The target was a bacterial histidine triad (HIT) family protein, possibly one domain of a longer chain, with this sequence:
MSNDCIFCKIIKGEIPSKFIKENEYCVVFKDLNPKSDVHLLVVPKKHLKDITEIDNDLMGKVLDTIKEVAKENNLESFRIVNNCGENAGQSVFHLHFHVLSGANLKDNF
The binder was a 76-residue minibinder built from three helices, and it began as:
SAAQQQQQRAKRLLEELQEMMQEAQQQPQDADLDELAAYAILAQALQAILENPSEENEEILRFIERQIRRLRRRRR

Predicted complex (target, then binder):
Amino acid sequence: MSNDCIFCKIIKGEIPSKFIKENEYCVVFKDLNPKSDVHLLVVPKKHLKDITEIDNDLMGKVLDTIKEVAKENNLESFRIVNNCGENAGQSVFHLHFHVLSGANLKDNF
Amino acid sequence: SAAQQQQQRAKRLLEELQEMMQEAQQQPQDADLDELAAYAILAQALQAILENPSEENEEILRFIERQIRRLRRRRR
Repeated sequence: MSNDCIFCKIIKGEIPSKFIKENEYCVVFKDLNPKSDVHLLVVPKKHLKDITEIDNDLMGKVLDTIKEVAKENNLESFRIVNNCGENAGQSVFHLHFHVLSGANLKDNF
Repeated sequence: SAAQQQQQRAKRLLEELQEMMQEAQQQPQDADLDELAAYAILAQALQAILENPSEENEEILRFIERQIRRLRRRRR
């Protein structure tokens, strides 16, 4: 399962990528969506398929990482989005959280 | 040469990703965020391959192509 995961390969250094932040539990990518002013992707290093597999202790670390990266990037208002399951729009089955910021976010779903 | 073929393949895949990104960005919804993030990460990896040719890139390129095909099948 982790052998065929893009995020796992990136975290292991097998595929080149640039992080704006890395700590013990997470990596963070920036500028993934040119349609919003800011789009960050917060990804736990542990391979979990979706949000139903994460425990509270690790989710606390993810929350800390989201708070830190929002502060570091001066995000005064932002949305956190997680898509769980294919019908909800999940297309990469390694748990990740979108952090969106910019003008007119409340005009989107 | 093998290196030339690798570069041509990476460029073709990057162009395909860029087309898929443009289609997904026209009317974005929260449900499209995963596709957009996956496309952007794969495109970043392809750009790194183009900038730093290596024999190790062949396996990475096959993996990227497989991911693109999976994403294309799930579209809509």

HIT proteins take their name from a histidine motif that helps form a nucleotide-binding site, and His96 and His98 of that motif lay within the surface covered here. No binding was measured: the complexes were models, and each verdict on affinity was a prediction computed from them.

The site had two characters. One part was greasy, with the target's Ile6, Phe7, Ile10 and Ile15 near Leu41 and Leu100. The other was polar, with Asn83, Ser91, His96 and His98 on one side, Asp4 on another and Lys35 near the edge. The binder's second helix crossed the middle. Its Leu33 packed against His39, Val81, His98 and Leu100, its Asp34 hydrogen-bonded to Asn83, His96 and His98, and its Ile41 and Leu42 met the greasy patch. The third helix added Ile60 and Phe63, plus Arg66 and Arg70, which formed salt bridges with the target's Asp4.

The first mutant carried Q26E on helix 1 and L33E on helix 2, and was predicted to be outperformed by the starting design, which remained the working design. Residue 26 had no steady target contact before or after. Leu33 had filled a largely nonpolar pocket, whereas Glu33 only grazed Asn83 and His98. A charged side chain probably suited that pocket poorly, though the two substitutions were not separated.

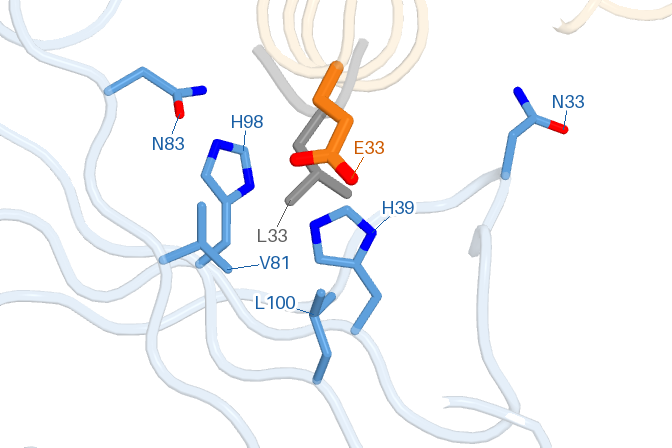
Close-up of L33E, with the old side chain in gray, the new one in orange and the target's Asn33, His39, Val81, Asn83, His98 and Leu100 in blue. Dashes in these pictures mark polar contacts in a single prediction; the text counts only contacts that most of the models share.

Introduced into helix 3 of the binder, R70H and R74H together gave a predicted affinity that was conserved, and the working design stayed as it was. Arg70 had paired with the target's Asp4, and Arg74 had packed on Phe93 and hydrogen-bonded to the backbone of Ser91. Both histidines gave up these contacts. The model did not show what made up for them; perhaps these arginine contacts counted for little in this version of the interface.

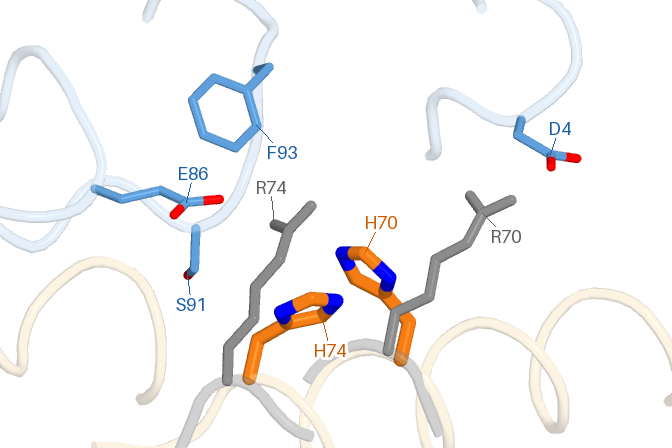
Close-up of R70H and R74H, with the target's Asp4, Glu86, Ser91 and Phe93 drawn.

In comparison to the working design, the mutant carrying L33F and R70E showed a predicted loss of affinity, and it was set aside. Phe33 touched the same target residues as Leu33 had. At position 70, the salt bridge with the target's Asp4 disappeared and a negative charge took the place of a positive one. Repulsion from Asp4 is a plausible cause, but the larger ring at 33 may also have contributed.

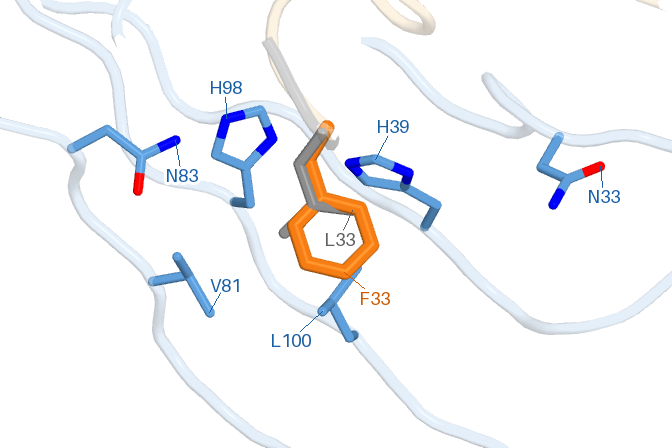
Close-up of L33F, with the target's Asn33, His39, Val81, Asn83, His98 and Leu100 drawn.

With L33I and Q44H, both on helix 2, the mutant was predicted to associate with the target more readily than the working design, and both substitutions were carried forward. Ile33 kept to His39, His98 and Leu100 and exchanged Val81 for Lys35. Gln44 had hydrogen-bonded to Ser17 and the backbone of Lys18; His44 instead packed on Pro16 and Leu32. The gain may reflect a better nonpolar fit, but it belonged to the pair and could not be divided between them.

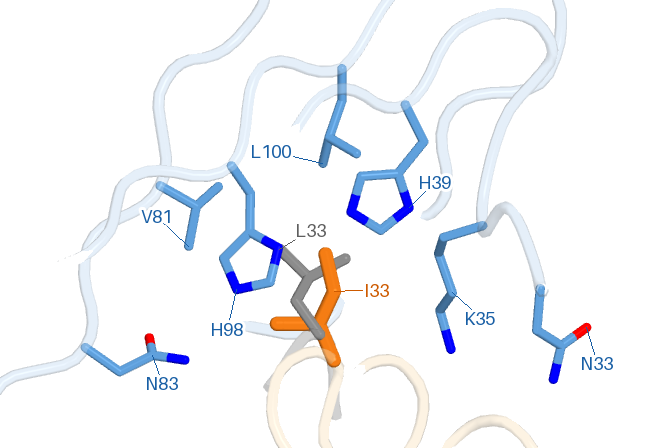
Close-up of L33I, with the target's Asn33, Lys35, His39, Val81, Asn83, His98 and Leu100 drawn.

The next mutant combined I33L on helix 2 with R74H on helix 3, and was predicted to be probably looser than the working design, which therefore kept Ile33 and Arg74. Leu33 regained Val81 and also reached Phe109, but lost Lys35. Arg74 had by now formed a salt bridge with the target's Glu86, and His74 packed on Ser91 instead. Loss of that charge pairing may have hurt, although the return to leucine could have done so too.

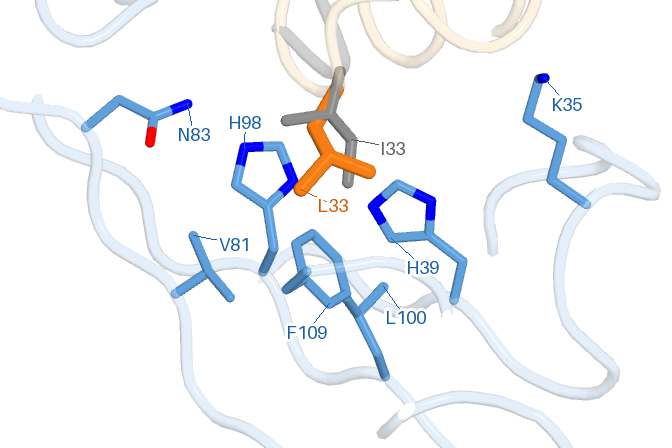
Close-up of I33L, with the target's Lys35, His39, Val81, Asn83, His98, Leu100 and Phe109 drawn.

Predicted affinity for the target following D34T and L36I, with the working design as reference, decreased sharply, and neither substitution was kept. Asp34 had hydrogen-bonded through its side chain to Asn83, His96, His98 and the backbone of Ser91, while Leu36 had only brushed Asn33 and Lys35. The mutant gave no dependable placement on the target, so its new contacts could not be read. Threonine's lack of a negative charge beside the two histidines is the likelier problem, since Leu36 had contributed so little.

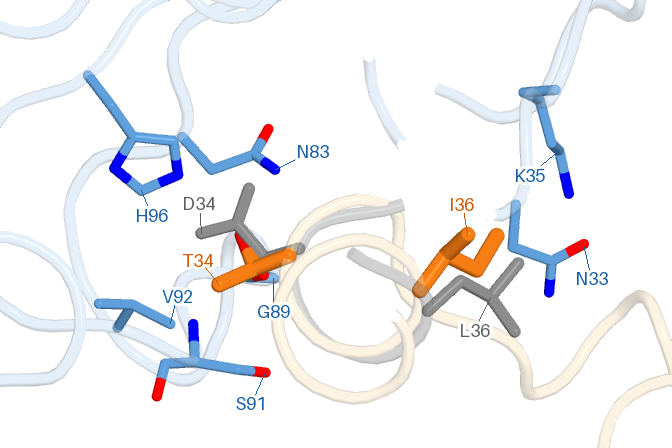
Close-up of D34T and L36I laid onto the earlier design's pose, with the target's Asn33, Lys35, Asn83, Gly89, Ser91, Val92 and His96 drawn.

With A37S on helix 2 and I68T on helix 3, the mutant was predicted to be the better binder of the target, and it became the working design. Ala37 had lightly touched Asp31, Leu41 and His98; Ser37 formed a hydrogen bond with Asp31. Residue 68 had no steady target contact in either form. Nearby, the binder's Gln67 gained a hydrogen bond to the backbone of Asp4. The new polar contact at 37 offers a reasonable explanation, but the substitutions were never tested apart.

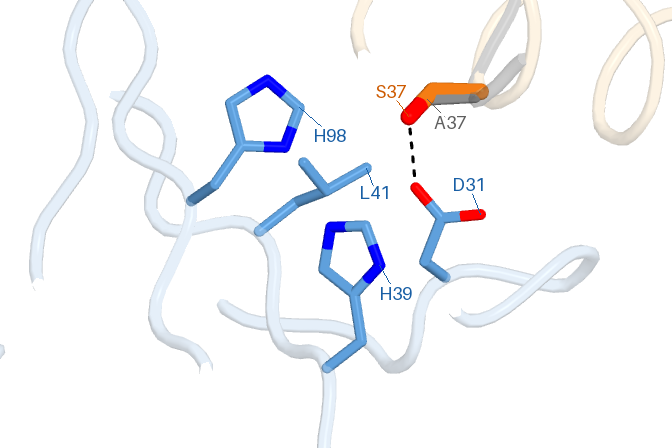
Close-up of A37S, with the target's Asp31, His39, Leu41 and His98 drawn.

Introduced into the binder, Q25A on helix 1 and D34F on helix 2 gave a predicted affinity that was severely compromised, so the working design was retained. Gln25 had merely grazed Asn33, whereas Asp34 held its hydrogen bonds to Asn83, the two histidines and Ser91. Again the model found no trustworthy pose. Phenylalanine can neither carry the charge nor make the side-chain hydrogen bonds of aspartate, which probably mattered more than the change at 25.

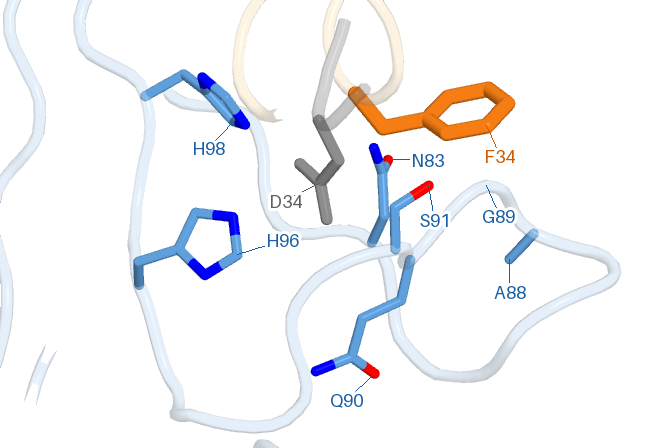
Close-up of D34F, with the target's Asn83, Ala88, Gly89, Gln90, Ser91, His96 and His98 drawn.

In comparison to the working design, the mutant carrying A45I on helix 2 and I60K on helix 3 showed a large predicted loss of affinity and was not carried forward. Ile45 still packed on the target's Ile15, as Ala45 had. Ile60 had packed on Lys9 and Ile15, but Lys60 only skimmed Glu14. Replacing a greasy side chain with a positive one near Lys9 was probably unfavorable, though the extra bulk at 45 was not ruled out.

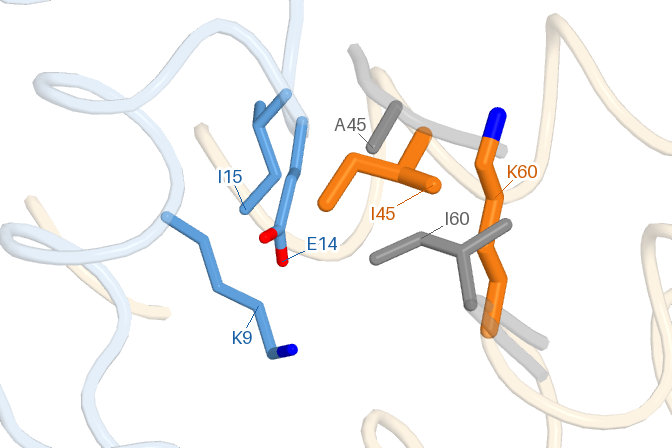
Close-up of A45I and I60K, with the target's Lys9, Glu14 and Ile15 drawn.

The mutant with A31N alone, in the loop before helix 2, was predicted to associate with the target more readily than the working design, and the substitution was kept. Ala31 had made no steady contact; Asn31 lightly touched Ala88, Gly89 and Phe109. The binder's Ile33 also came to pack on Phe109, while its Asp32 moved off Gly89. The longer polar side chain may have helped this edge to settle, but the new contacts were too light to explain the gain fully.

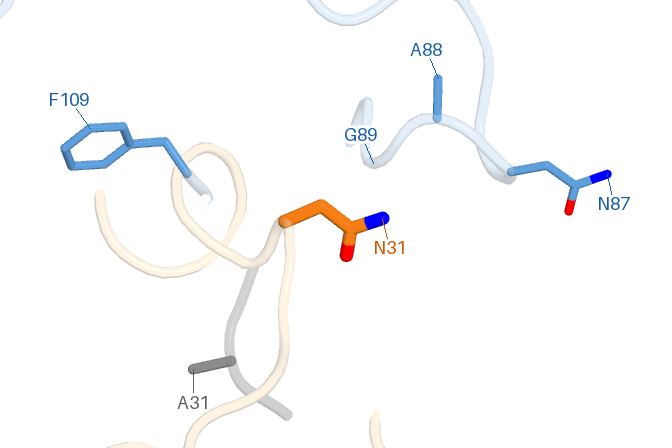
Close-up of A31N, with the old binder laid onto the new pose and the target's Asn87, Ala88, Gly89 and Phe109 drawn.

A single substitution on helix 2, A45W, was predicted to be probably looser than the working design, so Ala45 stayed. Trp45 packed on Lys9, Glu14, Ile15 and Pro16, where Ala45 had reached only Ile15. Meanwhile the binder's Ile41 lost Phe7, His44 lost Pro16 and Ile60 lost Lys9. The large ring system probably crowded its neighbors, at a cost its own contacts did not repay.

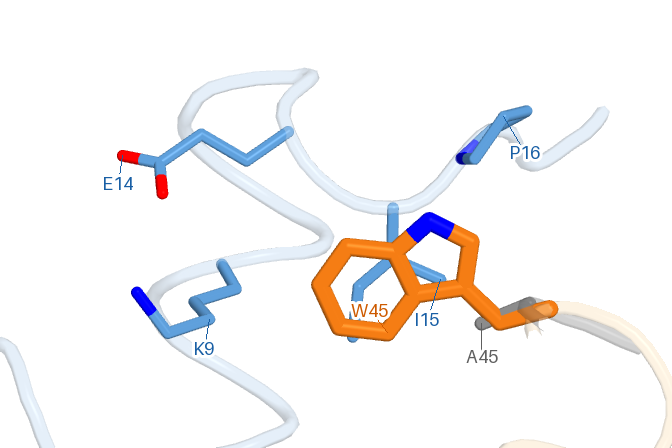
Close-up of A45W, with the target's Lys9, Glu14, Ile15 and Pro16 drawn.

Predicted affinity for the target following A38S on helix 2, with the working design as reference, decreased, and alanine was retained. Ala38 had lightly touched Ile6 and Val92. Ser38 did the same and also brushed Ser91, while the backbone of the binder's Glu35 gained a hydrogen bond to Ser91. These contacts do not account for the loss; a polar hydroxyl beside two nonpolar residues is one possible reason.

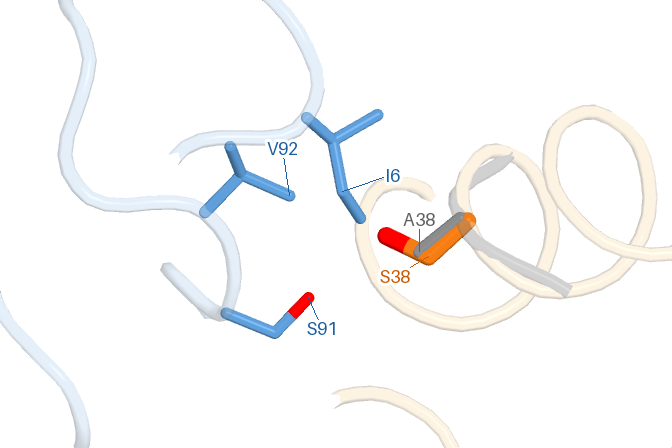
Close-up of A38S, with the target's Ile6, Ser91 and Val92 drawn.

With L42Y on helix 2, the working design was predicted to remain much the better binder of the target, and it was left unchanged. Both Leu42 and Tyr42 packed on Ile6. Around the tyrosine, however, Asp34 lost its hydrogen bond to Asn83, Ile41 lost Ile15 and His44 lost Pro16, even as Arg70 gained a salt bridge with Glu86. The bulkier, partly polar side chain probably disturbed the surrounding fit.

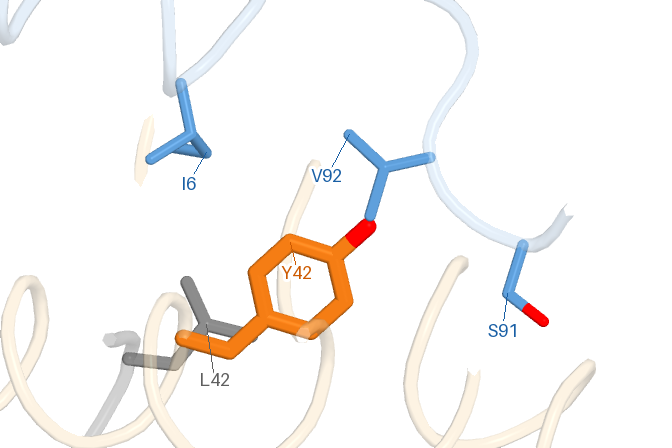
Close-up of L42Y, with the target's Ile6, Ser91 and Val92 drawn.

Introduced into helix 3 of the binder, F63R and R66K gave a predicted affinity that was badly compromised, and both original residues were kept. Phe63 had packed on Asp4, Cys5, Ile6 and Lys9; Arg63 held only Asp4, through a salt bridge. Lys66 lost the salt bridge that Arg66 had made with that same aspartate. One charge pairing thus replaced another while the aromatic packing vanished, which probably explains much of the loss, although the two effects were not isolated.

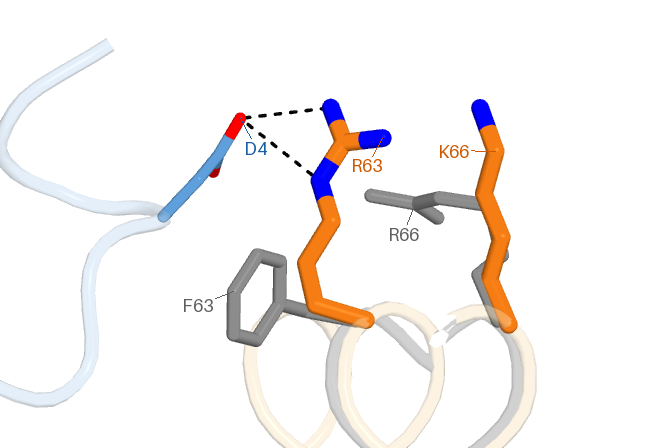
Close-up of F63R and R66K, with the old binder laid onto the new pose and the target's Asp4 drawn.

In comparison to the working design, the mutant carrying I41Y and A45V, both on helix 2, showed a large predicted loss of affinity and was dropped. Ile41 had packed on Ile6, Phe7, Ile10 and Ile15. Tyr41 kept Ile10, turned to Phe29 and Leu32, and hydrogen-bonded to the backbone of Lys30. Val45 still packed on Ile15. Tyrosine's size and polarity probably suited the greasy patch less well than isoleucine, with some doubt left by the change at 45.

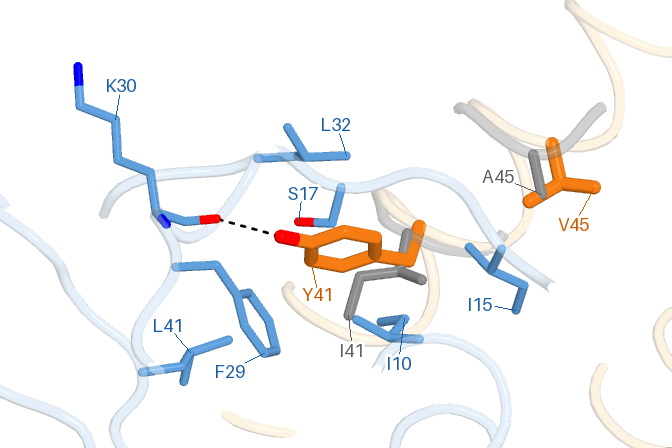
Close-up of I41Y and A45V, with the target's Ile10, Ile15, Ser17, Phe29, Lys30, Leu32 and Leu41 drawn.

The mutant with Q29L in a loop and E35A on helix 2 was predicted to associate with the target about as readily as the working design, which was not replaced. Residue 29 made no steady contact in either form, and residue 35 only brushed Ser91 before and after. Such marginal positions would be expected to matter little, although several neighboring contacts shifted as well.

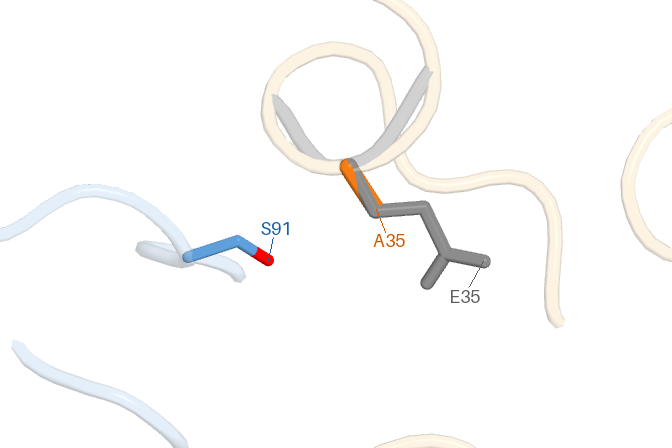
Close-up of E35A, with the target's Ser91 drawn.

The mutant combining D34P and A48F, both on helix 2, was predicted to be probably far looser than the working design, which stood. Asp34 had still been bonded to Asn83, His96, His98 and Ser91, while Ala48 had just grazed Pro16. No reliable pose emerged. Proline lacks aspartate's charge and tends to disrupt helices, so it is the likelier culprit, but the bulky Phe48 could have added to the damage.

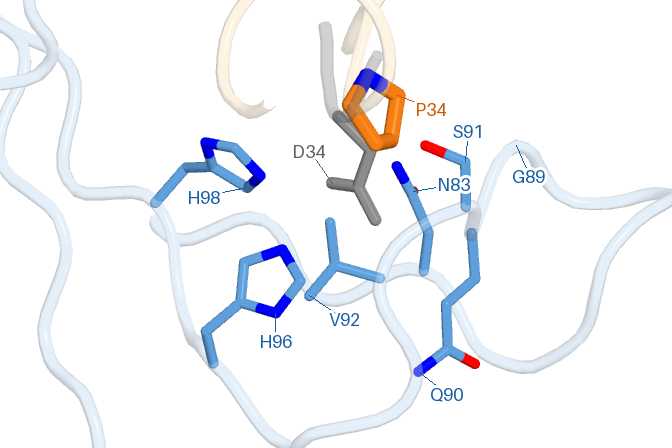
Close-up of D34P, with the target's Asn83, Gly89, Gln90, Ser91, Val92, His96 and His98 drawn.

The best design overall was therefore the one that had taken up L33I, Q44H, A37S, I68T and A31N, and it was predicted to bind far better than the starting design:
SAAQQQQQRAKRLLEELQEMMQEAQQQPQDNDIDELSAYAILAHALQAILENPSEENEEILRFIERQTRRLRRRRR

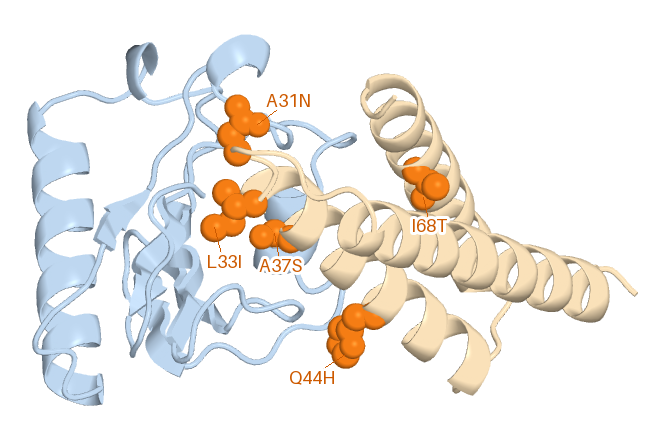
The whole final complex, with the target in pale blue, the binder in pale orange and the side chains that differ from the start as orange spheres.

Taken together, the predictions favor a binder that keeps an aspartate at position 34, facing the target's Asn83, Ser91, His96 and His98. Threonine, phenylalanine and proline there all coincided with a collapse, though each had a companion substitution. Next to it, position 33 calls for a nonpolar side chain. Isoleucine appeared in every improved design, but the preference over leucine or phenylalanine was never isolated; glutamate fared poorly in company with Q26E.

Against the greasy patch around Ile6, Phe7, Ile10 and Ile15, the predictions favor isoleucine at 41, leucine at 42, isoleucine at 60 and phenylalanine at 63. Only the case for Leu42 over tyrosine rests on a single substitution. Small residues suit the tight places: alanine at 45 was preferred to tryptophan, and alanine at 38 to serine. Filling such gaps, or adding polarity there, is best avoided even when it creates new contacts.

Around the edges, polar groups can help. Asn31 was favored on its own, while Ser37 near Asp31 and His44 near Pro16 and Leu32 arrived in favorable pairs. Arginine at 66 and 70 matches the negative charge of Asp4, and arginine at 74 that of Glu86. The support for these is weaker, since histidines at 70 and 74 were tolerated in the starting design, but a negative charge facing Asp4 looks unwise.